# Design review: a minibinder for a Eubacteriales response regulator

The target is a response regulator transcription factor from Eubacteriales.

Target sequence: MEISESGDKIGEKLLMLLNVQQRLVRVRGQVIELTAKEFDILALLLTHPKRVFTYELIMELVWNEDYTFYSKKAVSNHMSNLRKKLKVTPDALDYIKNIVGVGYKFEAL

Starting binder: DEEIRAHLRAQNVDFDYDPSKNELTFSMDLNAPPPPPPADAGLTEEERERRLRRFWRMFRRLMRRLRQ

Co-folded model of the target and the binder:
């Protein structure tokens, strides 16, 4: 069974697609444009699913900066915006899990 | 790059480069069954971090190149 081009299913899979050049994400029939930092964070987490990334590691890998006094807030703000954008319907799942006191991971179910 | 593709395949992430459009996409099945055993199961955390940093460096370089 295939879903039309407006859906994100082919066969019975539910896909999340990231387009690198356009910084676009397609999920549940929606196309979402991300900022540079938001896209890099999502790409980092998605390419290593279930791995917990600390605030420090995200700051280092995405911002190329040492962890500073403001780093947790910067990471948290961008993560909040990213998670909000990915919640394309009121009942959409949170694909990015917050591991309280540690960081974040991508976990689809 | 084959190294990036091999890593993503081990994570159940498809990697598709369309040379006619110079376009790179990643896709993940959000309802996928449990993944196969990880290729790095016998590695220490230090070795896993080294692989992560190498992968991310290559991936960022690829992304920068595609966006020029």
């Amino acid at each position: 069974m295939e879903i039309s081009e407006s859906g994100d299913k082919i066969g019975e899979k539910l896909l999340m697609l990231l387009n690198v050049q356009q910084r676009l994400v397609r999920v549940r029939g929606q196309v979402i444009e991300l900022t540079a930092k938001e896209f890099d964070i999502l790409a980092l987490l998605l390419t290593h699913p279930k791995r917990v990334f600390t605030y420090e590691l995200i700051m280092e890998l995405v911002w190329n900066e040492d962890y500073t006094f403001y780093s947790k807030k910067a990471v948290s703000n961008h993560m909040s915006n990213l998670r909000k954008k990915l919640k394309v319907t009121p009942d959409a799942l949170d694909y990015i899990k917050n591991i309280v006191g540690v960081g974040y991971k991508f976990e689809a179910l | 790059d084959e190294e990036i593709r091999a890593h993503l395949r081990a994570q159940n992430v498809d990697f598709d480069y369309d040379p006619s459009k110079n376009e790179l996409t990643f896709s993940m099945d959000l309802n996928a069954p449990p993944p196969p055993p990880p290729a790095d199961a016998g590695l220490t955390e230090e070795e896993r971090e080294r692989r992560l940093r190498r992968f991310w460096r290559m991936f960022r370089r690829l992304m920068r190149r595609l966006r020029q």

All structures and binding effects here are computed, not measured, and may be mistaken.

## 1. L24A, W56E and M63W

Together, L24A, W56E and M63W are predicted to weaken binding, so the starting design remains the incumbent. Binder W56 lies against target D40, A43, L44 and L61. Glutamate gives up that patch for target H48 and a salt bridge with R51. Binder W63 gains contacts with target D40 and A43, and A24 keeps its hold on target V20. Uncovering the largely nonpolar patch is a plausible cost, though no replacement is isolated.

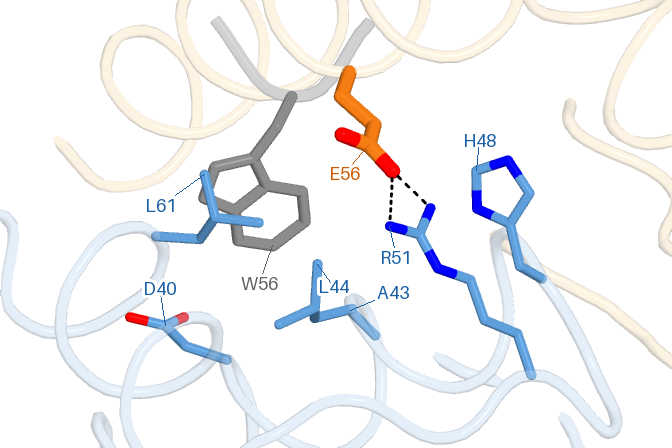
Binder W56E, with the old side chain gray, the new one orange, and target residues including D40, L44, R51 and L61 blue. These views use one predicted model apiece and draw its polar contacts as dashes; the text counts only contacts that most of the models share.

## 2. M28F, F59A and M63R

The variant with M28F, F59A and M63R is predicted to bind far worse. In the incumbent, M28 rests on target L46, P49 and F106, M63 meets target V20 and F39, and F59 only grazes target A43. The variant cannot be placed reliably on the target, so there are no new contacts to explain the loss.

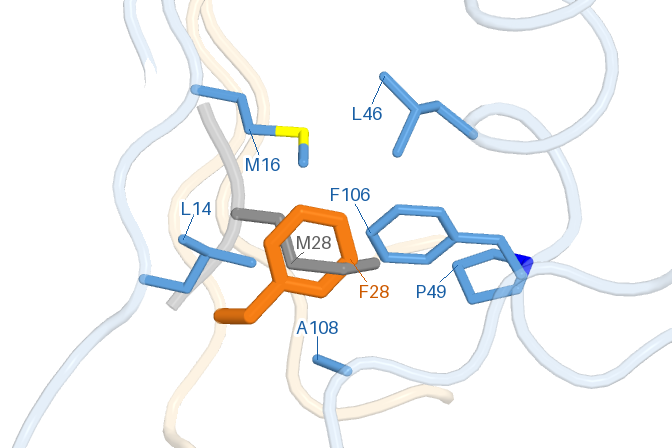
Binder M28F with target M16, L46, P49 and F106.

## 3. E23Q, F26K and R53Y

Combining E23Q, F26K and R53Y gives a variant that is inferior by the score. Binder K26 keeps the backbone hydrogen bond to target L18, but trades phenylalanine's packing against L18 and V20 for target L46. Binder Y53 exchanges a salt bridge with target E60 for a hydrogen bond and added packing, Q23 meets target Q21, and binder H7 loses its contacts. A charge beside the target's nonpolar strand residues may outweigh the gains.

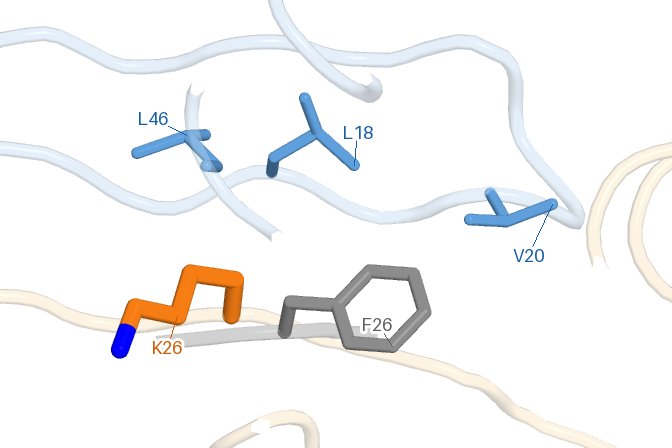
Binder F26K with target L18, V20 and L46.

## 4. L52A and M63R

L52A with M63R is predicted to weaken binding. Binder L52 fits against target H48, R51, F53 and L61, and alanine retains almost none of this. Binder R63 forms a salt bridge with target D40 but sits near the like-charged target R23, while binder R67 loses its contacts with target V20. Either lost packing or charge repulsion could be responsible.

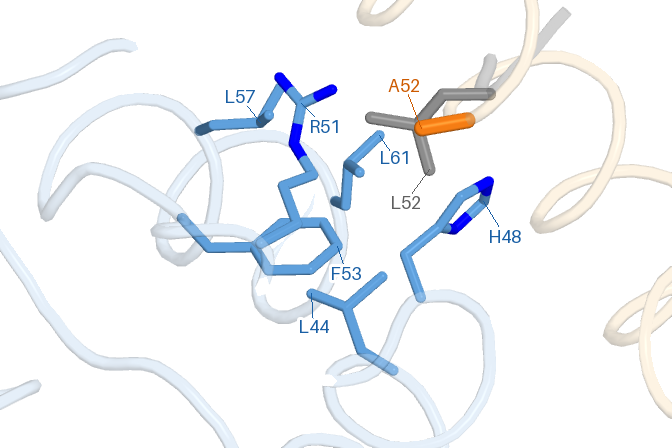
Binder L52A with target H48, R51, F53 and L61.

## 5. N22K, L24A and F26I

N22K, L24A and F26I are predicted to strengthen binding greatly, and this variant becomes the incumbent. All three lie in the binder's second strand, which pairs with a target strand. Their backbone hydrogen bonds to target Q21, V20 and L18 persist, as does the packing, and binder A24 adds a backbone hydrogen bond to Q21.

Branched isoleucine favors strand geometry, and smaller side chains at 24 and 26 may let the strands settle together. Still, the contacts change little for so large a gain, and credit belongs to the set.

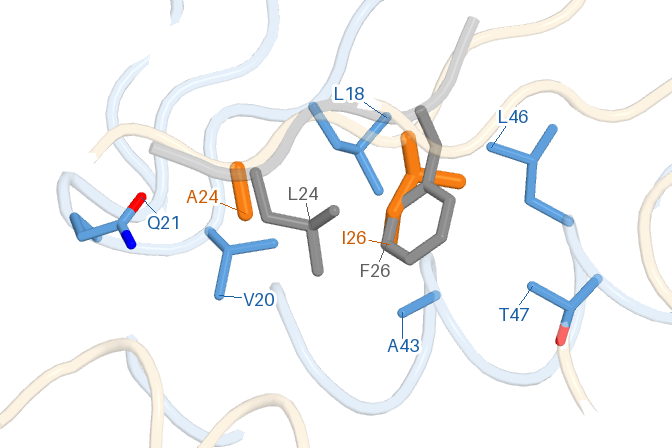
Binder F26I and L24A with target L18, V20, Q21 and L46.

## 6. T25N and R50E

With T25N and R50E, predicted binding is essentially unchanged, and neither is kept. Binder N25 touches target L17 as threonine does and adds a hydrogen bond to target N19. Position 50, in the binder's second helix, has no lasting contact with either charge. The new bond may do little more than replace one to water.

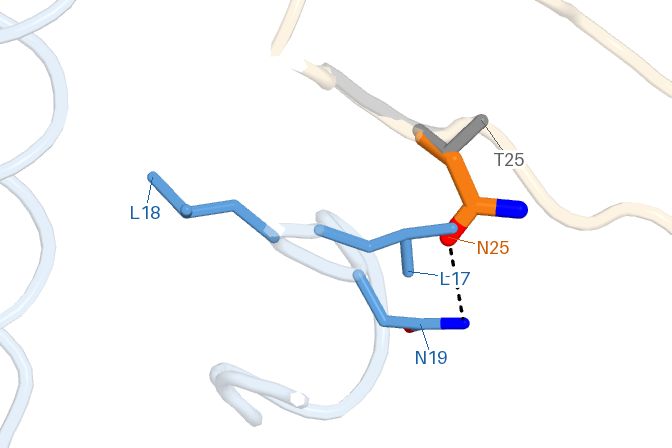
Binder T25N with target L17, L18 and N19.

## 7. Q11H, T25N and P36I

The variant carrying Q11H, T25N and P36I is about level with the incumbent by the score and is set aside. Histidine at binder position 11 preserves glutamine's contact with target P49, and binder N25 again bonds to target N19 without evident benefit. Binder loop position 36 has no consistent target contact before or after.

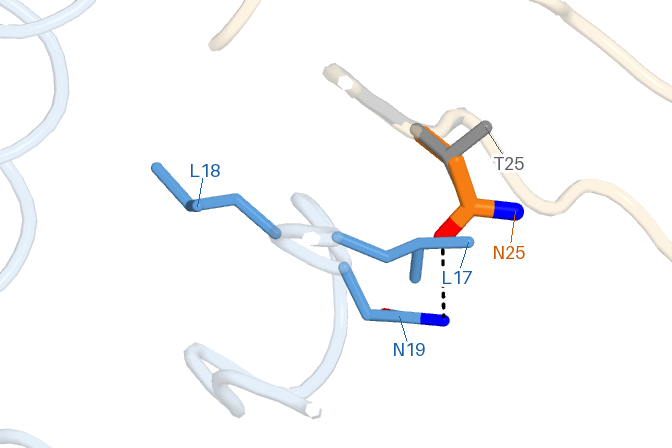
The binder's T25N replacement beside target L17, L18 and N19.

## 8. T25E and E49Y

T25E and E49Y leave predicted binding about the same, so the incumbent stays. Binder position 25 still touches target L17. Where binder E49 only brushes target R51, tyrosine reaches target L57 and hydrogen-bonds to E60. The salt bridge between binder E45 and target R51 disappears, however, so gain and loss may cancel.

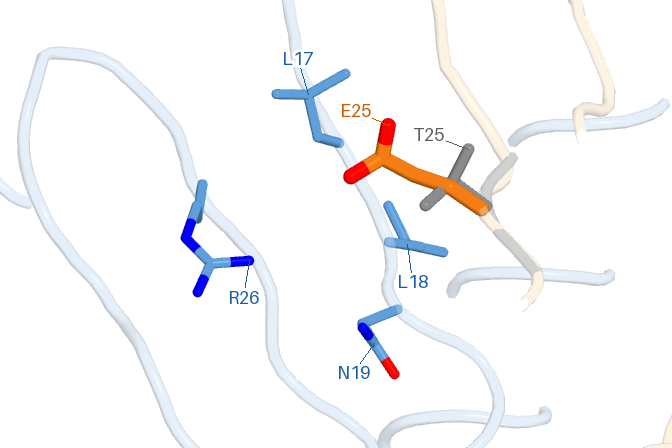
Binder T25E with target L17, L18, N19 and R26.

## 9. W56M and R67Y

W56M and R67Y are predicted to weaken binding sharply. Methionine retains contact with target L44 and L61 but loses D40, A43 and the hydrogen bond to the L61 backbone, having no counterpart to tryptophan's ring NH. Binder R67 bonds to the backbone of target V20 and lies against V20 and R23, whereas tyrosine only rests on target Q21. The second helix probably loosens at both points.

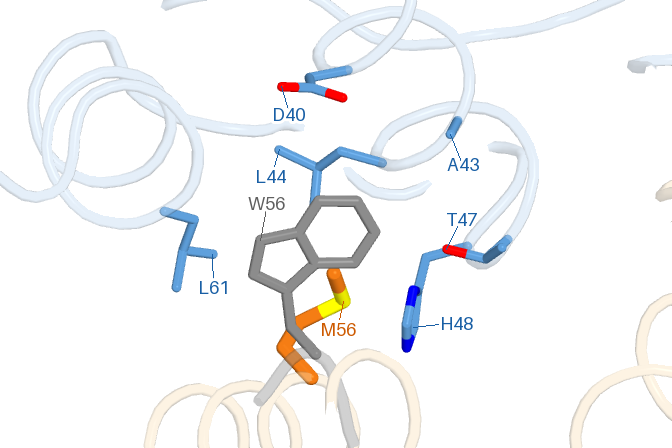
Binder W56M with target D40, A43, L44 and L61.

## 10. H7Y and P36I

The variant with H7Y and P36I is predicted to bind better and becomes the incumbent. In the binder's first helix, Y7 keeps histidine's packing and hydrogen bond with target H48 but drops the bond to the target T47 backbone. Binder Q11 and L52 also shed contacts, and I36 makes no stable ones, so the contacts do not explain the gain. The larger ring may suit H48, since P36I also appears in the neutral variant 7, but neither replacement is tested alone.

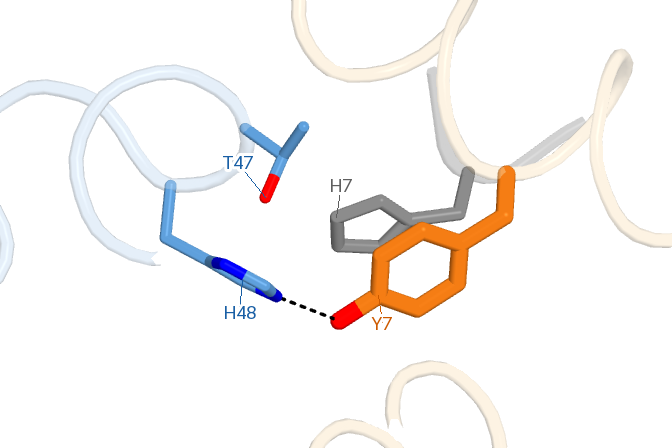
Binder H7Y with target T47 and H48.

## 11. E23N, S27A and M28F

E23N, S27A and M28F yield a variant inferior to the incumbent by the score. Binder N23 gains hydrogen bonds to target N19 and Q21, and F28 adds target A108 to methionine's contacts. Between them, binder A27 nearly loses target L17, I26 stops packing against target L18 and V20, and A24 loses its bond to Q21. The additions seem to come at the expense of the strand's central fit.

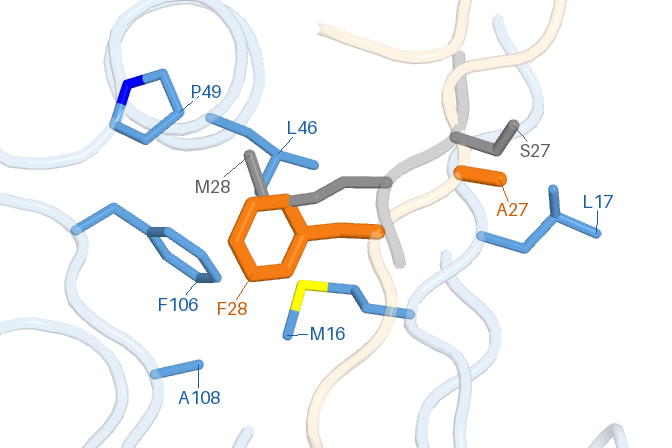
Binder M28F and S27A with target L17, L46, P49, F106 and A108.

## 12. D29W, L30I and P34W

Introducing D29W, L30I and P34W is predicted to weaken binding. Binder L30 pairs its backbone with target L14 and nestles among target M16, Y95, F106 and A108. Isoleucine pairs with target E12 instead and leaves both aromatic residues. Binder W29 likewise shifts toward target G11 and E12, and W34 finds no steady partner. Backbone bonds to target L18 and V20 also vanish, suggesting that the disturbance spreads along the paired strands.

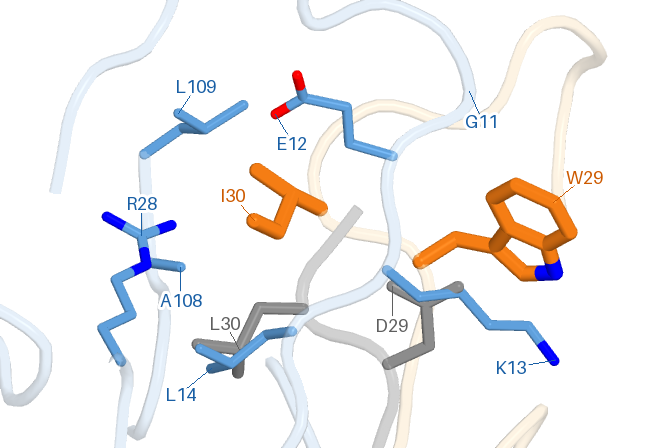
Binder L30I and D29W with target G11, E12, K13, L14 and A108.

## 13. F15D and K22Y

With F15D and K22Y, the design is predicted to bind much worse. In the incumbent, the K22 backbone bonds to target Q21, and F15, in the first strand, scarcely reaches target V20. No dependable bound arrangement emerges for the variant. Replacing an aromatic residue with a charge could destabilize the binder's own fold, but that is conjecture.

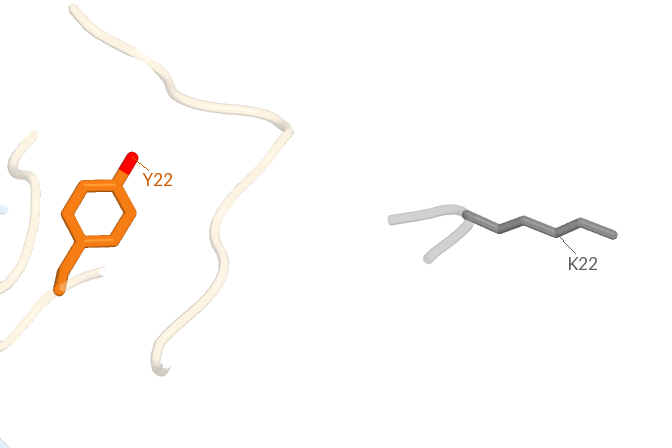
Binder K22Y, with the variant overlaid on the incumbent's pose and no target residue near enough to draw.

## 14. T25N, M28F and E49L

T25N, M28F and E49L make no appreciable difference to predicted binding and are not adopted. Binder F28 reproduces methionine's backbone pairing with target M16 and its packing against target L46, P49 and F106. Binder L49 gains target L57, N25 stays peripheral, and D29 loses its bond to target L14. Phenylalanine thus appears tolerable at 28 in this company.

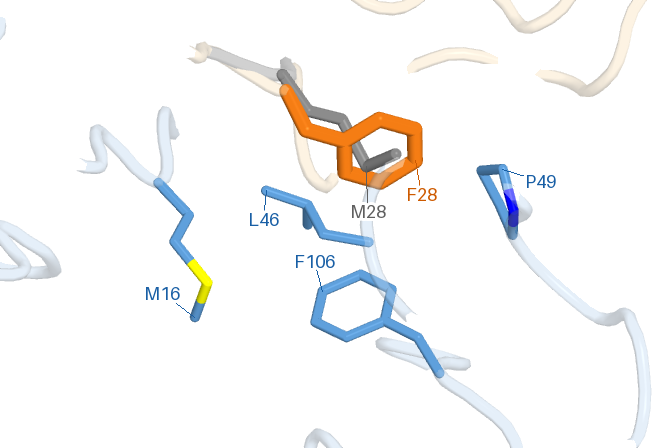
The binder's M28F replacement among target M16, L46, P49 and F106.

## 15. A6R, M28F and F59L

The combination of A6R, M28F and F59L is far inferior by the score. Here binder F28 contacts target L18 and L46, leaving P49 and F106, while binder I26, S27 and D29 each lose a contact with the target. Binder position 6 remains without a steady partner, and 59 only skims target T47 either way.

Because variant 14 tolerates M28F, the accompanying replacements probably matter. Both variants that replace F59 fare very badly, hinting that it supports the binder's core, although both also carry M28F.

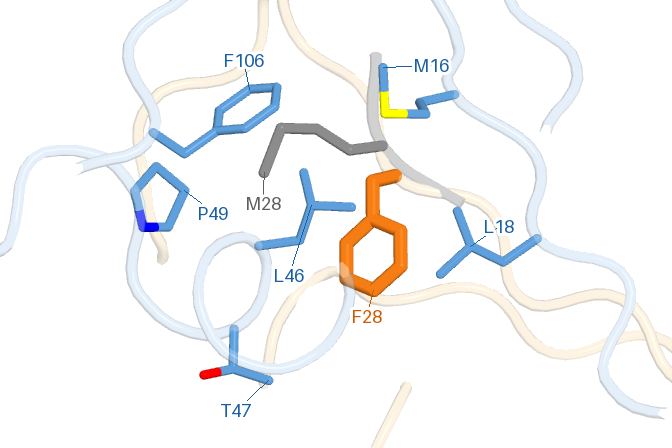
Binder M28F with target L18, L46, P49 and F106.

## 16. T25N and L52A

T25N with L52A is predicted to bind about as well as the incumbent, which is retained. Binder A52 keeps target H48 but loses R51 and F53. Binder N25 picks up target L17, and binder E49 and R53 meet target L57, perhaps compensating. This casts suspicion on M63R in variant 4, though the incumbent has changed since then.

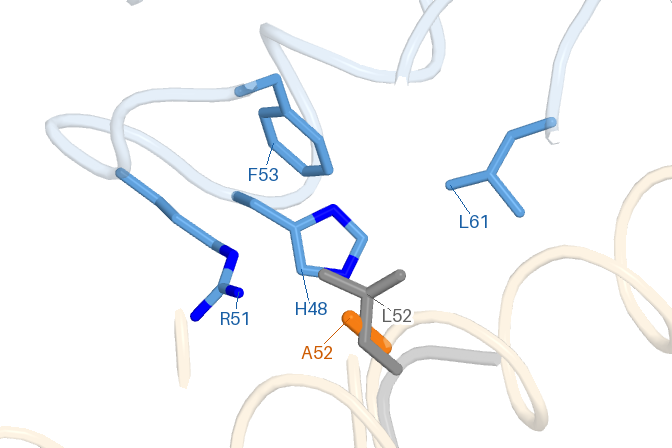
The binder's L52A replacement beside target H48, R51, F53 and L61.

## The final design and what the target favors

The best design is variant 10, which carries H7Y, N22K, L24A, F26I and P36I. It is predicted to bind far better than the start, with a confidently modelled interface.

Final binder: DEEIRAYLRAQNVDFDYDPSKKEATISMDLNAPPPIPPADAGLTEEERERRLRRFWRMFRRLMRRLRQ

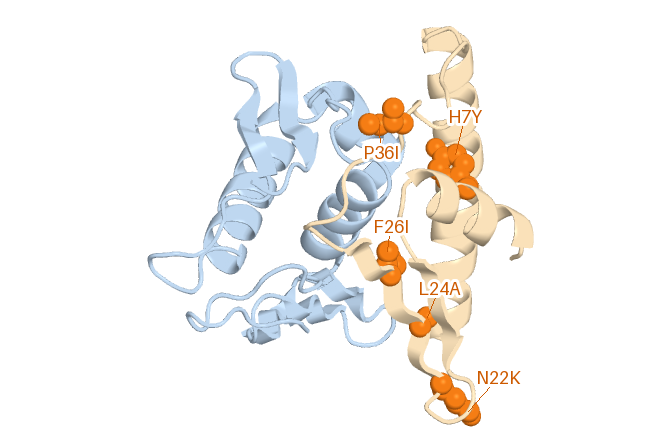
The final complex, with the target pale blue, the binder pale orange, and side chains that differ from the start as orange spheres.

The predictions favor a binder strand whose backbone pairs with target V20, L18, M16 and L14 through positions 24, 26, 28 and the adjoining loop residue 30. Compact nonpolar side chains, alanine at 24 and isoleucine at 26, do best as a set with K22. Position 28 suits a hydrophobic residue facing target L46, P49 and F106, with no evident advantage for phenylalanine over methionine. Leucine at 30 reaches target Y95 and F106.

On the binder's helices, the predictions favor tryptophan at 56 to cover target A43, L44 and L61 while donating a hydrogen bond. They also favor keeping M63 and R67 against target V20, and Y7, adopted alongside I36, against target H48. Binder positions 11, 25, 49 and 50 accept the replacements tried without net gain, and 52 can tolerate alanine.

The changes to avoid, all inferred from combined replacements, are charges at binder positions 26, 56 and 63, changes at 29 and 30 that shift the strand pairing, and removal of F15 or F59, which may support the fold despite little target contact. Extra contacts at the margins are not predicted to repay a disturbed fit between the strands.